Comparing variants of a minibinder against bacterial chorismate mutase

The target is a bacterial chorismate mutase, with this sequence: MDQPADLAQFRSSIDNIDAALIHILAERFRITKAVGAYKAKHGLPPADKAREAEQIERLRRLAESANLDPEFSEKFLRFIVAEVIRHHEQARS

The starting minibinder has this sequence: LERAVHRVLNDPRIHRALRRWTQRHYPGLSDRQVDRRVRRFKRNARRALRERDLTALMVYVLGATNALAEVMQ

In silico complex, binder last:
């Protein structure tokens, strides 16, 4: 009845997924921080609604190919974008 | 980054979860068609890693999470 090896393997799979997500997000935030610095140096606005709409549309198509709900995926991206903007605003203060 | 992503994509439990998700949501597919779709998913994720398409890579890793969550339920 007890299947501790199966449970431990599922937990390991989840831990590996979490690690992968954190590494991807860290790399993405590092790049967007560099982009934000470039925009500030060249007088470009921090937000670009046309670019954001393109990113959301692309993300929704990717979600379909990745077996993921497009609406969840959109909420996820919007959360990440908001954190990038919030971080850039904090860095300015 | 590469090591963490490869641990997910090479995980046989993730592979089985993707198969089961595909069978549940596309019940008309043969076993061979299911395998082909899972291999395509992994191939697309590996391409995203190779090309540093971080948004696509993130979406594929989240898709793998979703498949695993369904198997556990």
């Amino acid at each position: 009845m007890d299947q501790p090896a199966d449970l431990a393997q599922f937990r390991s799979s989840i831990d590996n997924i979490d690690a992968a997500l954190i590494h991807i997000l860290a790399e993405r935030f590092r790049i967007t921080k560099a982009v934000g610095a470039y925009k500030a140096k060249h007088g470009l606005p921090p937000a670009d609604k046309a670019r954001e709409a393109e990113q959301i549309e692309r993300l929704r198509r990717l979600a379909e190919s990745a077996n993921l709900d497009p609406e969840f995926s959109e909420k996820f991206l919007r959360f990440i974008v908001a954190e990038v903007i919030r971080h850039h605003e904090q860095a300015r203060s | 980054l590469e090591r963490a992503v490869h641990r997910v994509l090479n995980d046989p439990r993730i592979h089985r979860a993707l198969r089961r998700w595909t069978q549940r949501h596309y019940p008309g597919l043969s076993d061979r068609q299911v395998d082909r779709r899972v291999r395509r998913f992994k191939r697309n994720a590996r391409r995203a890693l190779r090309e540093r398409d971080l948004t696509a890579l993130m979406v594929y890793v989240l898709g793998a999470t979703n498949a695993l969550a369904e198997v556990m339920q």

All structures here are predicted, and the binding outcomes are computed from them rather than measured.

The first design carries V5→A in the binder's first helix, where the valine only grazes target A20 and I24. It is predicted to associate with the target about as readily as the starting design. The alanine still brushes target A20, while binder V61 loses its contact with target I24. The valine seems to contribute little, and the starting sequence remains the best design so far.

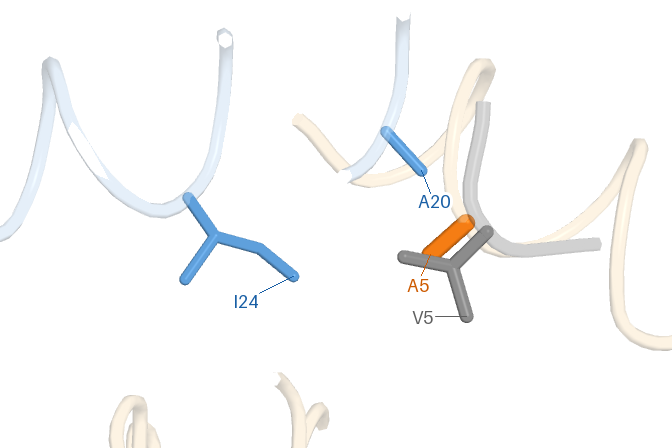
V5→A beside target A20 and I24, with the old side chain in gray, the new one in orange and target residues in blue. Each close-up shows one of several predicted models, with close polar atoms joined by dashes; the text follows the consensus of the predictions, so the two can differ.

In helix 4, L57→F replaces a leucine that rests against target I24. This variant is predicted to bind worse and is set aside. It has no reliable placement on the target, so its contacts cannot be read, but a rigid aromatic ring may be too bulky here.

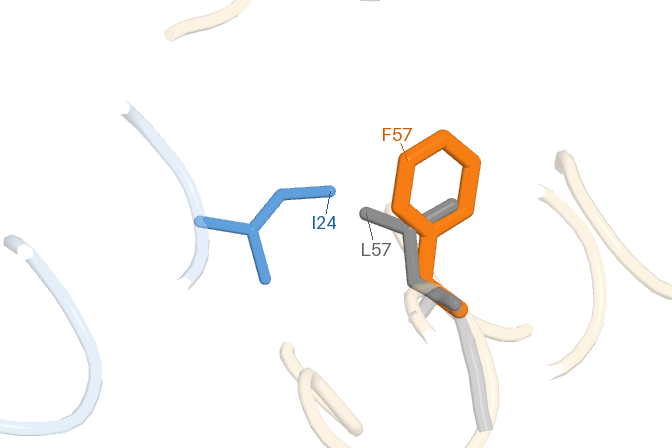
L57→F with target I24.

One position earlier, A56→R changes an alanine that sits against target L62. Per the model, this probably lowers affinity, so the alanine stays. Again the bound arrangement is uncertain. A long, charged side chain may suit this leucine surface poorly, and nearby target R58 could repel it.

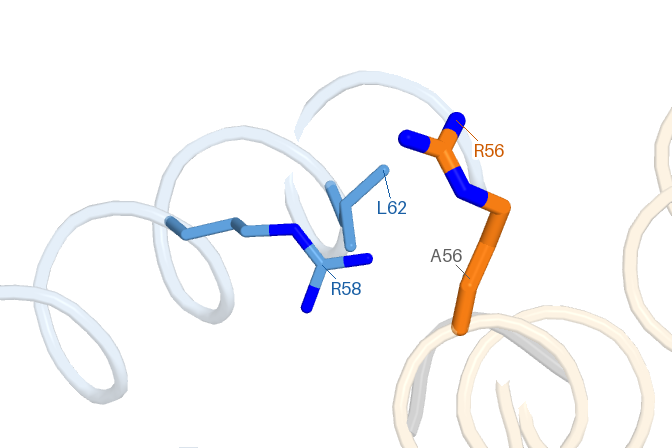
A56→R with target R58 and L62.

Back in helix 1, V8→I alters a valine that touches target N16 and I17. The modelled interface is plausibly less stable, and the mutation is dropped. Isoleucine keeps both partners and reaches target A20, but binder A4 loses target H23. The extra carbon may nudge the helix out of place, so an added contact need not be a net gain.

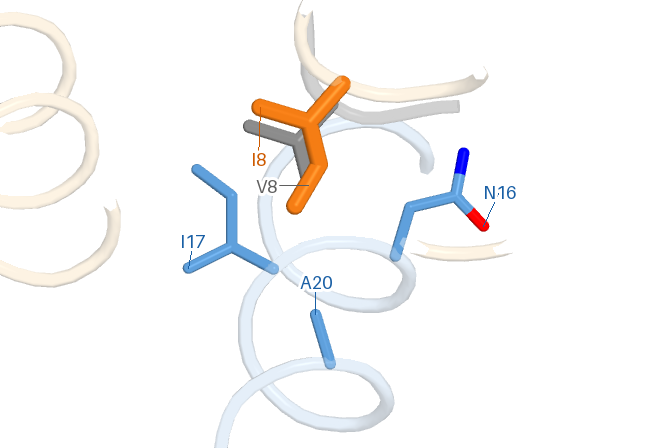
V8→I with target N16, I17 and A20.

The mutation L57→V returns to the binder leucine on target I24. The variant is expected to associate about as readily as the best design so far and is not kept. Valine still meets target I24, binder V5 now settles against it too, and binder R52 forms a salt bridge with target E27. Position 57 appears to tolerate a smaller aliphatic side chain more easily than a large ring.

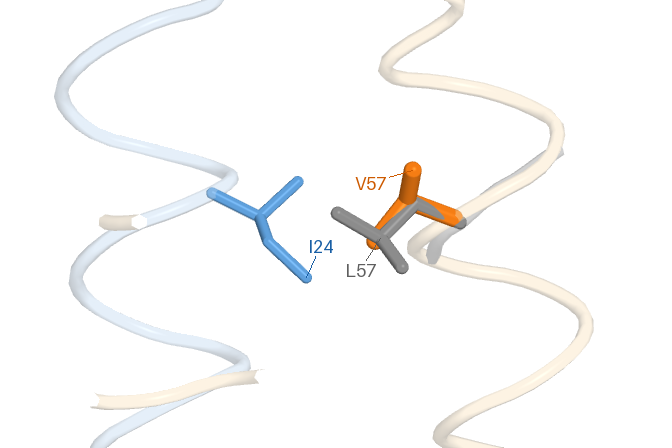
L57→V with target I24.

Near the start of helix 4, L54→K replaces a leucine lying against target E27 and R28. The variant is computed to bind worse, so leucine is retained. No dependable bound structure emerges. Although lysine might seem a natural partner for the glutamate, the leucine probably covers the carbon stems of these charged residues, a job that suits a nonpolar side chain.

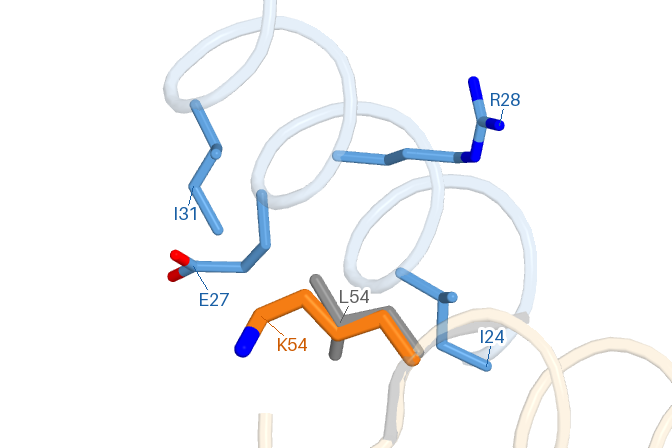
L54→K with target I24, E27, R28 and I31.

Midway along helix 4, G63→S adds a side chain where glycine makes only faint contact with target A66 and L68. The model suggests that affinity is probably unchanged, and glycine stays. The serine forms a hydrogen bond to the backbone of target A66, which may only repay the cost of taking these groups away from water.

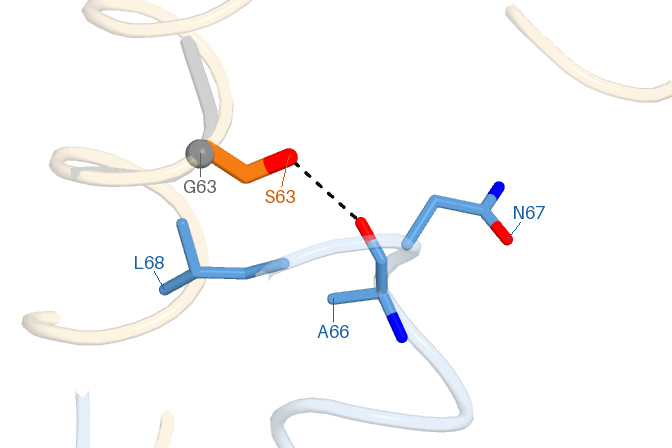
G63→S with target A66, N67 and L68.

In helix 2, W21→F changes a tryptophan that leans on target N67, a loop residue. The predicted interface is plausibly as stable as before, and the mutation is not carried forward. Phenylalanine makes the same contact, suggesting that the smaller ring is enough.

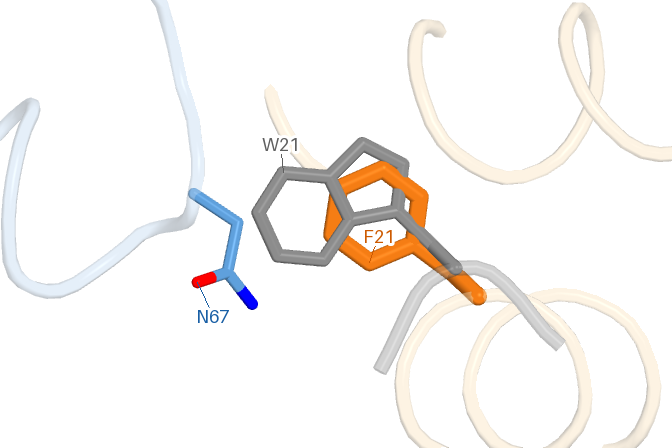
W21→F with target N67.

At the far end of helix 4, M72→Q replaces a methionine touching target F10 and I14. This design is predicted to associate about as readily as the best design so far, which stays in place. Glutamine keeps target F10 but loses target I14, while binder N66 gains contact with target L68. A strictly nonpolar side chain seems unnecessary at this end of the helix.

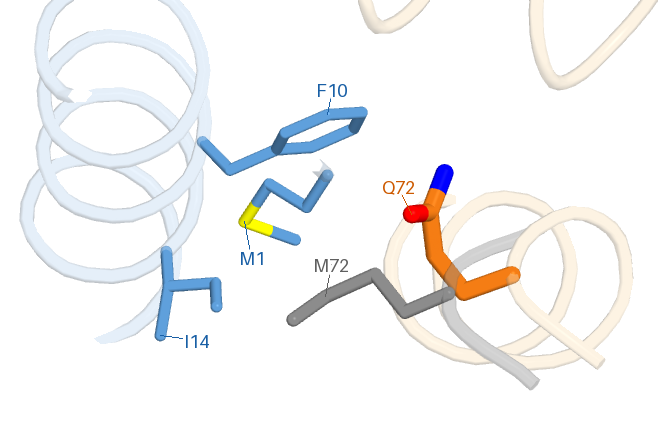
M72→Q with target M1, F10 and I14.

The mutation R7→K exchanges one positive residue for another in helix 1, where the arginine lies along target N16. The variant is expected to bind about as well and is not adopted. Lysine also lies along target N16, so the contact probably does not depend on arginine's guanidinium tip.

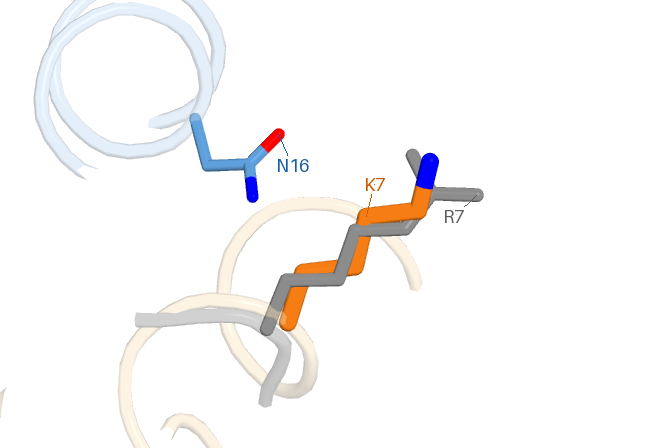
R7→K with target N16.

In helix 3, F41→Y adds a hydroxyl to a ring that rests on target A66. By the prediction, this probably does not alter affinity, and phenylalanine remains. Tyrosine preserves the packing and adds a hydrogen bond to the backbone of target A66. As with G63→S, bonding to this backbone brings no evident benefit.

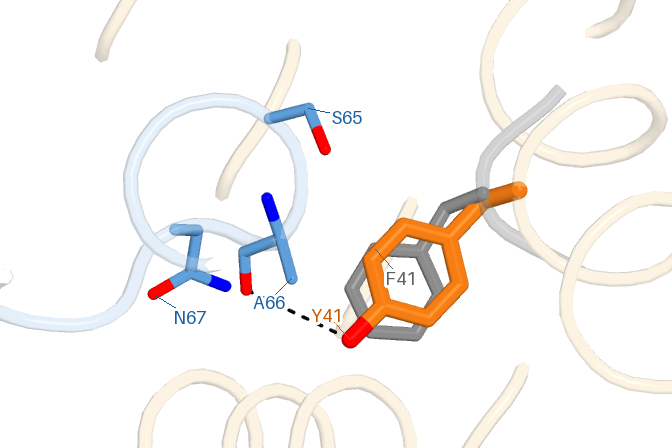
F41→Y with target S65, A66 and N67.

The next design, V59→L, lengthens a helix 4 side chain that contacts target L59 and L62. The modelled interface is plausibly more stable, and this becomes the best design so far. Leucine keeps those partners and extends to target L68. Elsewhere, binder F41 meets target N67, binder Y60 presses against target S65, and binder T55 forms a hydrogen bond to target R28. The longer side chain likely fills a hydrophobic hollow more completely, letting its neighbours settle.

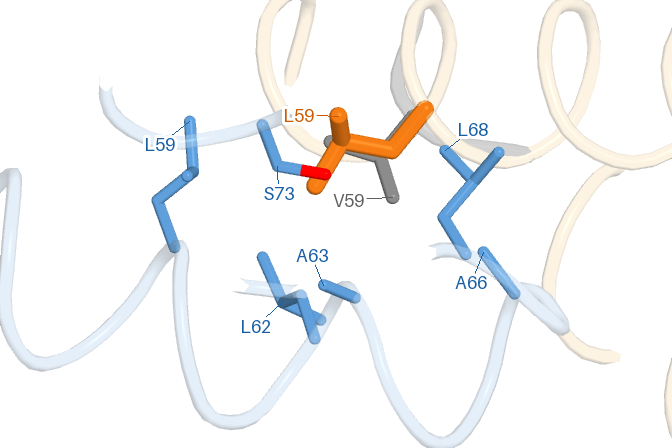
Binder V59→L with target L59, L62, A63, A66, L68 and S73.

On that background, V8→R replaces the helix 1 valine facing target N16 and I17. The variant is predicted to associate less readily than the best design so far and is discarded. Arginine touches the same residues, but binder A4 loses target A20 and H23, and binder R7 loses target N16. New contacts from binder L54 to target I24 and binder M58 to target L21 evidently do not compensate. Together with V8→I, this suggests that larger side chains here unseat helix 1.

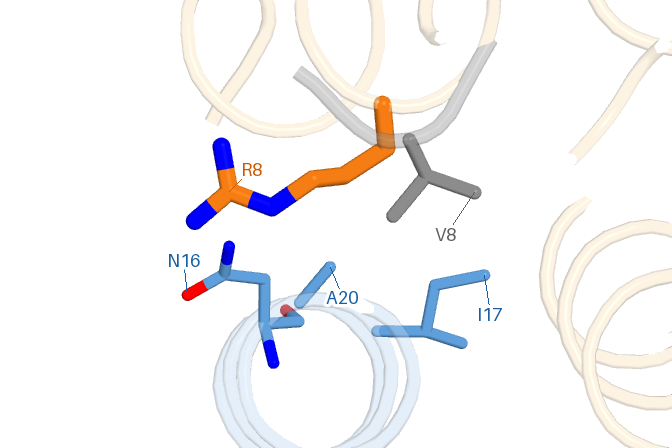
V8→R with target N16, I17 and A20.

Early in helix 4, T55→D changes the threonine that is hydrogen-bonded to target R28. The variant is computed to bind better, and the mutation is carried forward with V59→L. Aspartate forms a salt bridge with target R28 and nestles against both that residue and target L59. Binder R13 also gains hydrogen bonds to target S13 and the backbone of target Q9, while binder A56 loses target L62. Pairing a negative charge with the target arginine is the likeliest source of the gain.

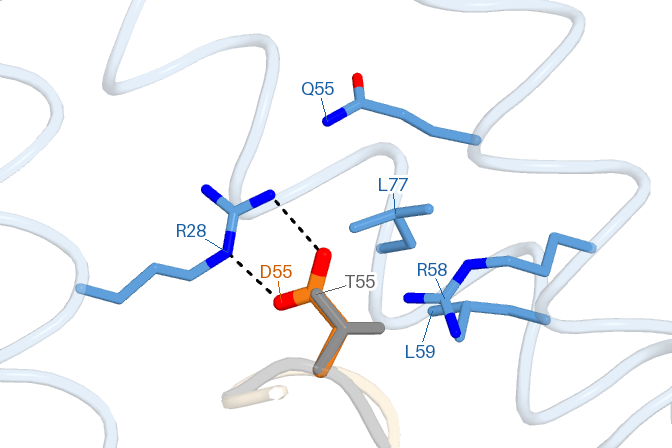
T55→D with target R28, Q55, R58, L59 and L77.

In helix 2, R13→I removes the arginine that makes those hydrogen bonds and lies against target Q9. Per the model, affinity is probably unaffected, so arginine stays. Isoleucine rests on target Q9 and F10, and binder I14 picks up target S13. Either packing makes up for the lost hydrogen bonds, or they are worth little to begin with.

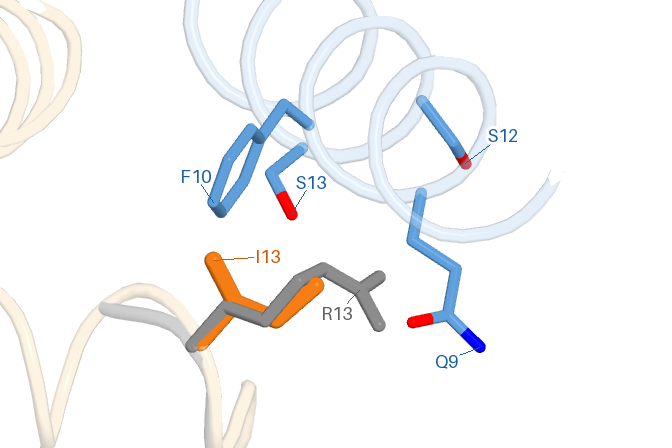
R13→I with target Q9, F10, S12 and S13.

The mutation T65→N replaces a helix 4 threonine in contact with target I17. The predicted interface is plausibly more stable, and the mutation joins V59→L and T55→D in the best design so far. Asparagine touches the same target isoleucine and makes no new hydrogen bond to the target, so the contacts do not explain the improvement.

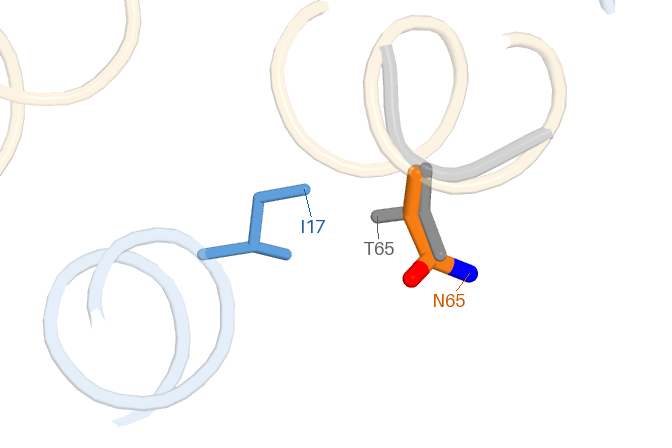
T65→N with target I17.

W21→F is now made in this updated sequence, where the helix 2 tryptophan still leans on target N67. The variant is expected to associate about as readily as the best design so far, and tryptophan is kept. Phenylalanine again preserves the contact, so the two rings look interchangeable in both backgrounds.

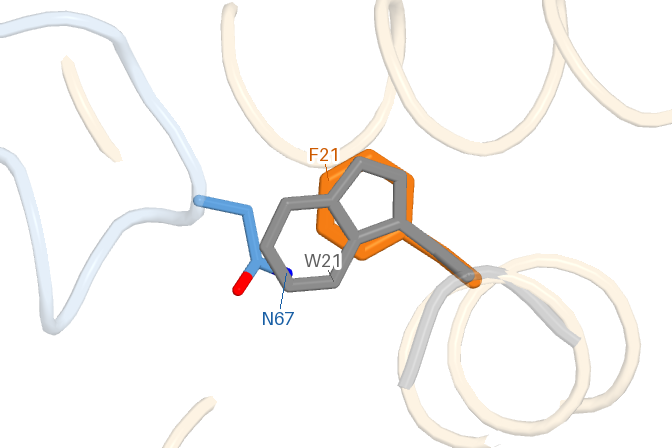
W21→F beside target N67.

In helix 3, F41→R replaces the ring that now covers target A66 and N67. This variant is predicted to bind far worse and is dropped. Arginine finds no lasting contact with the target, binder Y60 loses both its hydrogen bond and its packing with target S65, and binder D55 loses target L59. Binder D11 and I14 gain contacts with target S13, and binder D11 bonds to target N16, hinting that the binder shifts. Since tyrosine is tolerated here, an aromatic ring probably anchors this side of the interface.

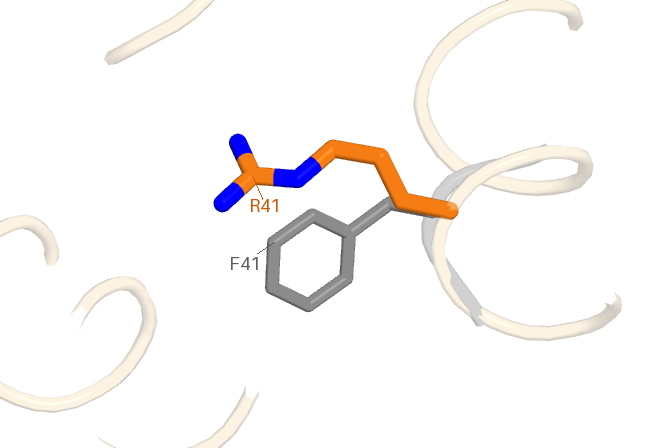
F41→R with the old binder laid onto the new pose and no target residue close enough to be drawn.

The mutation R13→K changes the helix 2 arginine, which at this point forms a hydrogen bond to target Q9 and lies against target Q9 and F10. The model indicates that affinity probably stays the same, and the mutation is not kept. Lysine retains the packing without the hydrogen bond. As with isoleucine, a carbon-rich side chain appears sufficient.

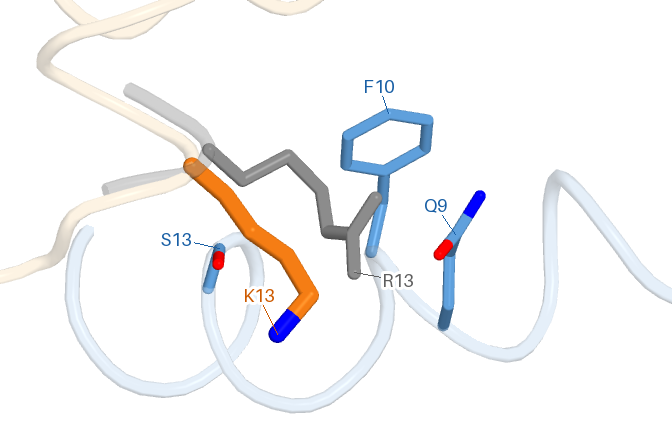
R13→K with target Q9, F10 and S13.

The best design overall combines V59→L, T55→D and T65→N. It is predicted to bind far better than the starting design, and its interface is modelled with confidence.

Its sequence is: LERAVHRVLNDPRIHRALRRWTQRHYPGLSDRQVDRRVRRFKRNARRALRERDLDALMLYVLGANNALAEVMQ

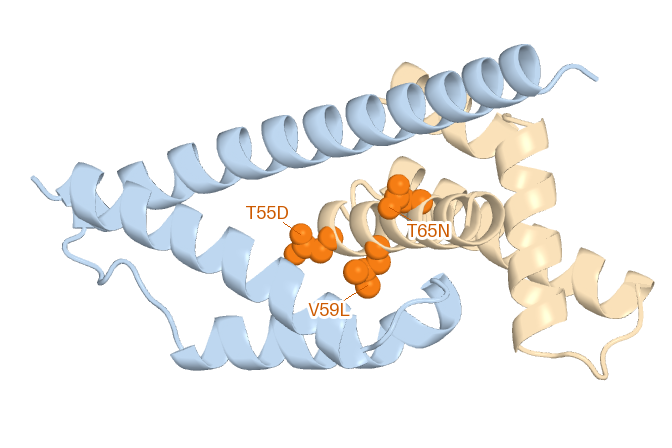
The whole final complex, with the target in pale blue, the binder in pale orange and the side chains from T55→D, V59→L and T65→N as orange spheres.

Against this target, the predictions favor a binder that lays the nonpolar face of helix 4 across the target's hydrophobic helices. Binder L57, M58, V61 and L62 cover a surface that includes target L21, I24, F76 and I80, although of these only position 57 is varied, accepting leucine or valine. At binder position 59, leucine is preferred to valine, probably because it reaches further among target L59, L62 and L68. Aspartate is favored at binder position 55, opposite target R28, and asparagine over threonine at 65, for reasons that remain unclear.

Around that core, the predictions favor an aromatic ring at binder position 41 against target A66 and N67, a compact valine at 8, leucine at 54 and a small alanine at 56. They argue most strongly against arginine at 41, and also against isoleucine or arginine at 8, lysine at 54, arginine at 56 and phenylalanine at 57. Binder positions 5, 7, 13, 21, 63 and 72 accept the substitutions tried, and extra hydrogen bonds to the backbone of target A66 bring no predicted gain.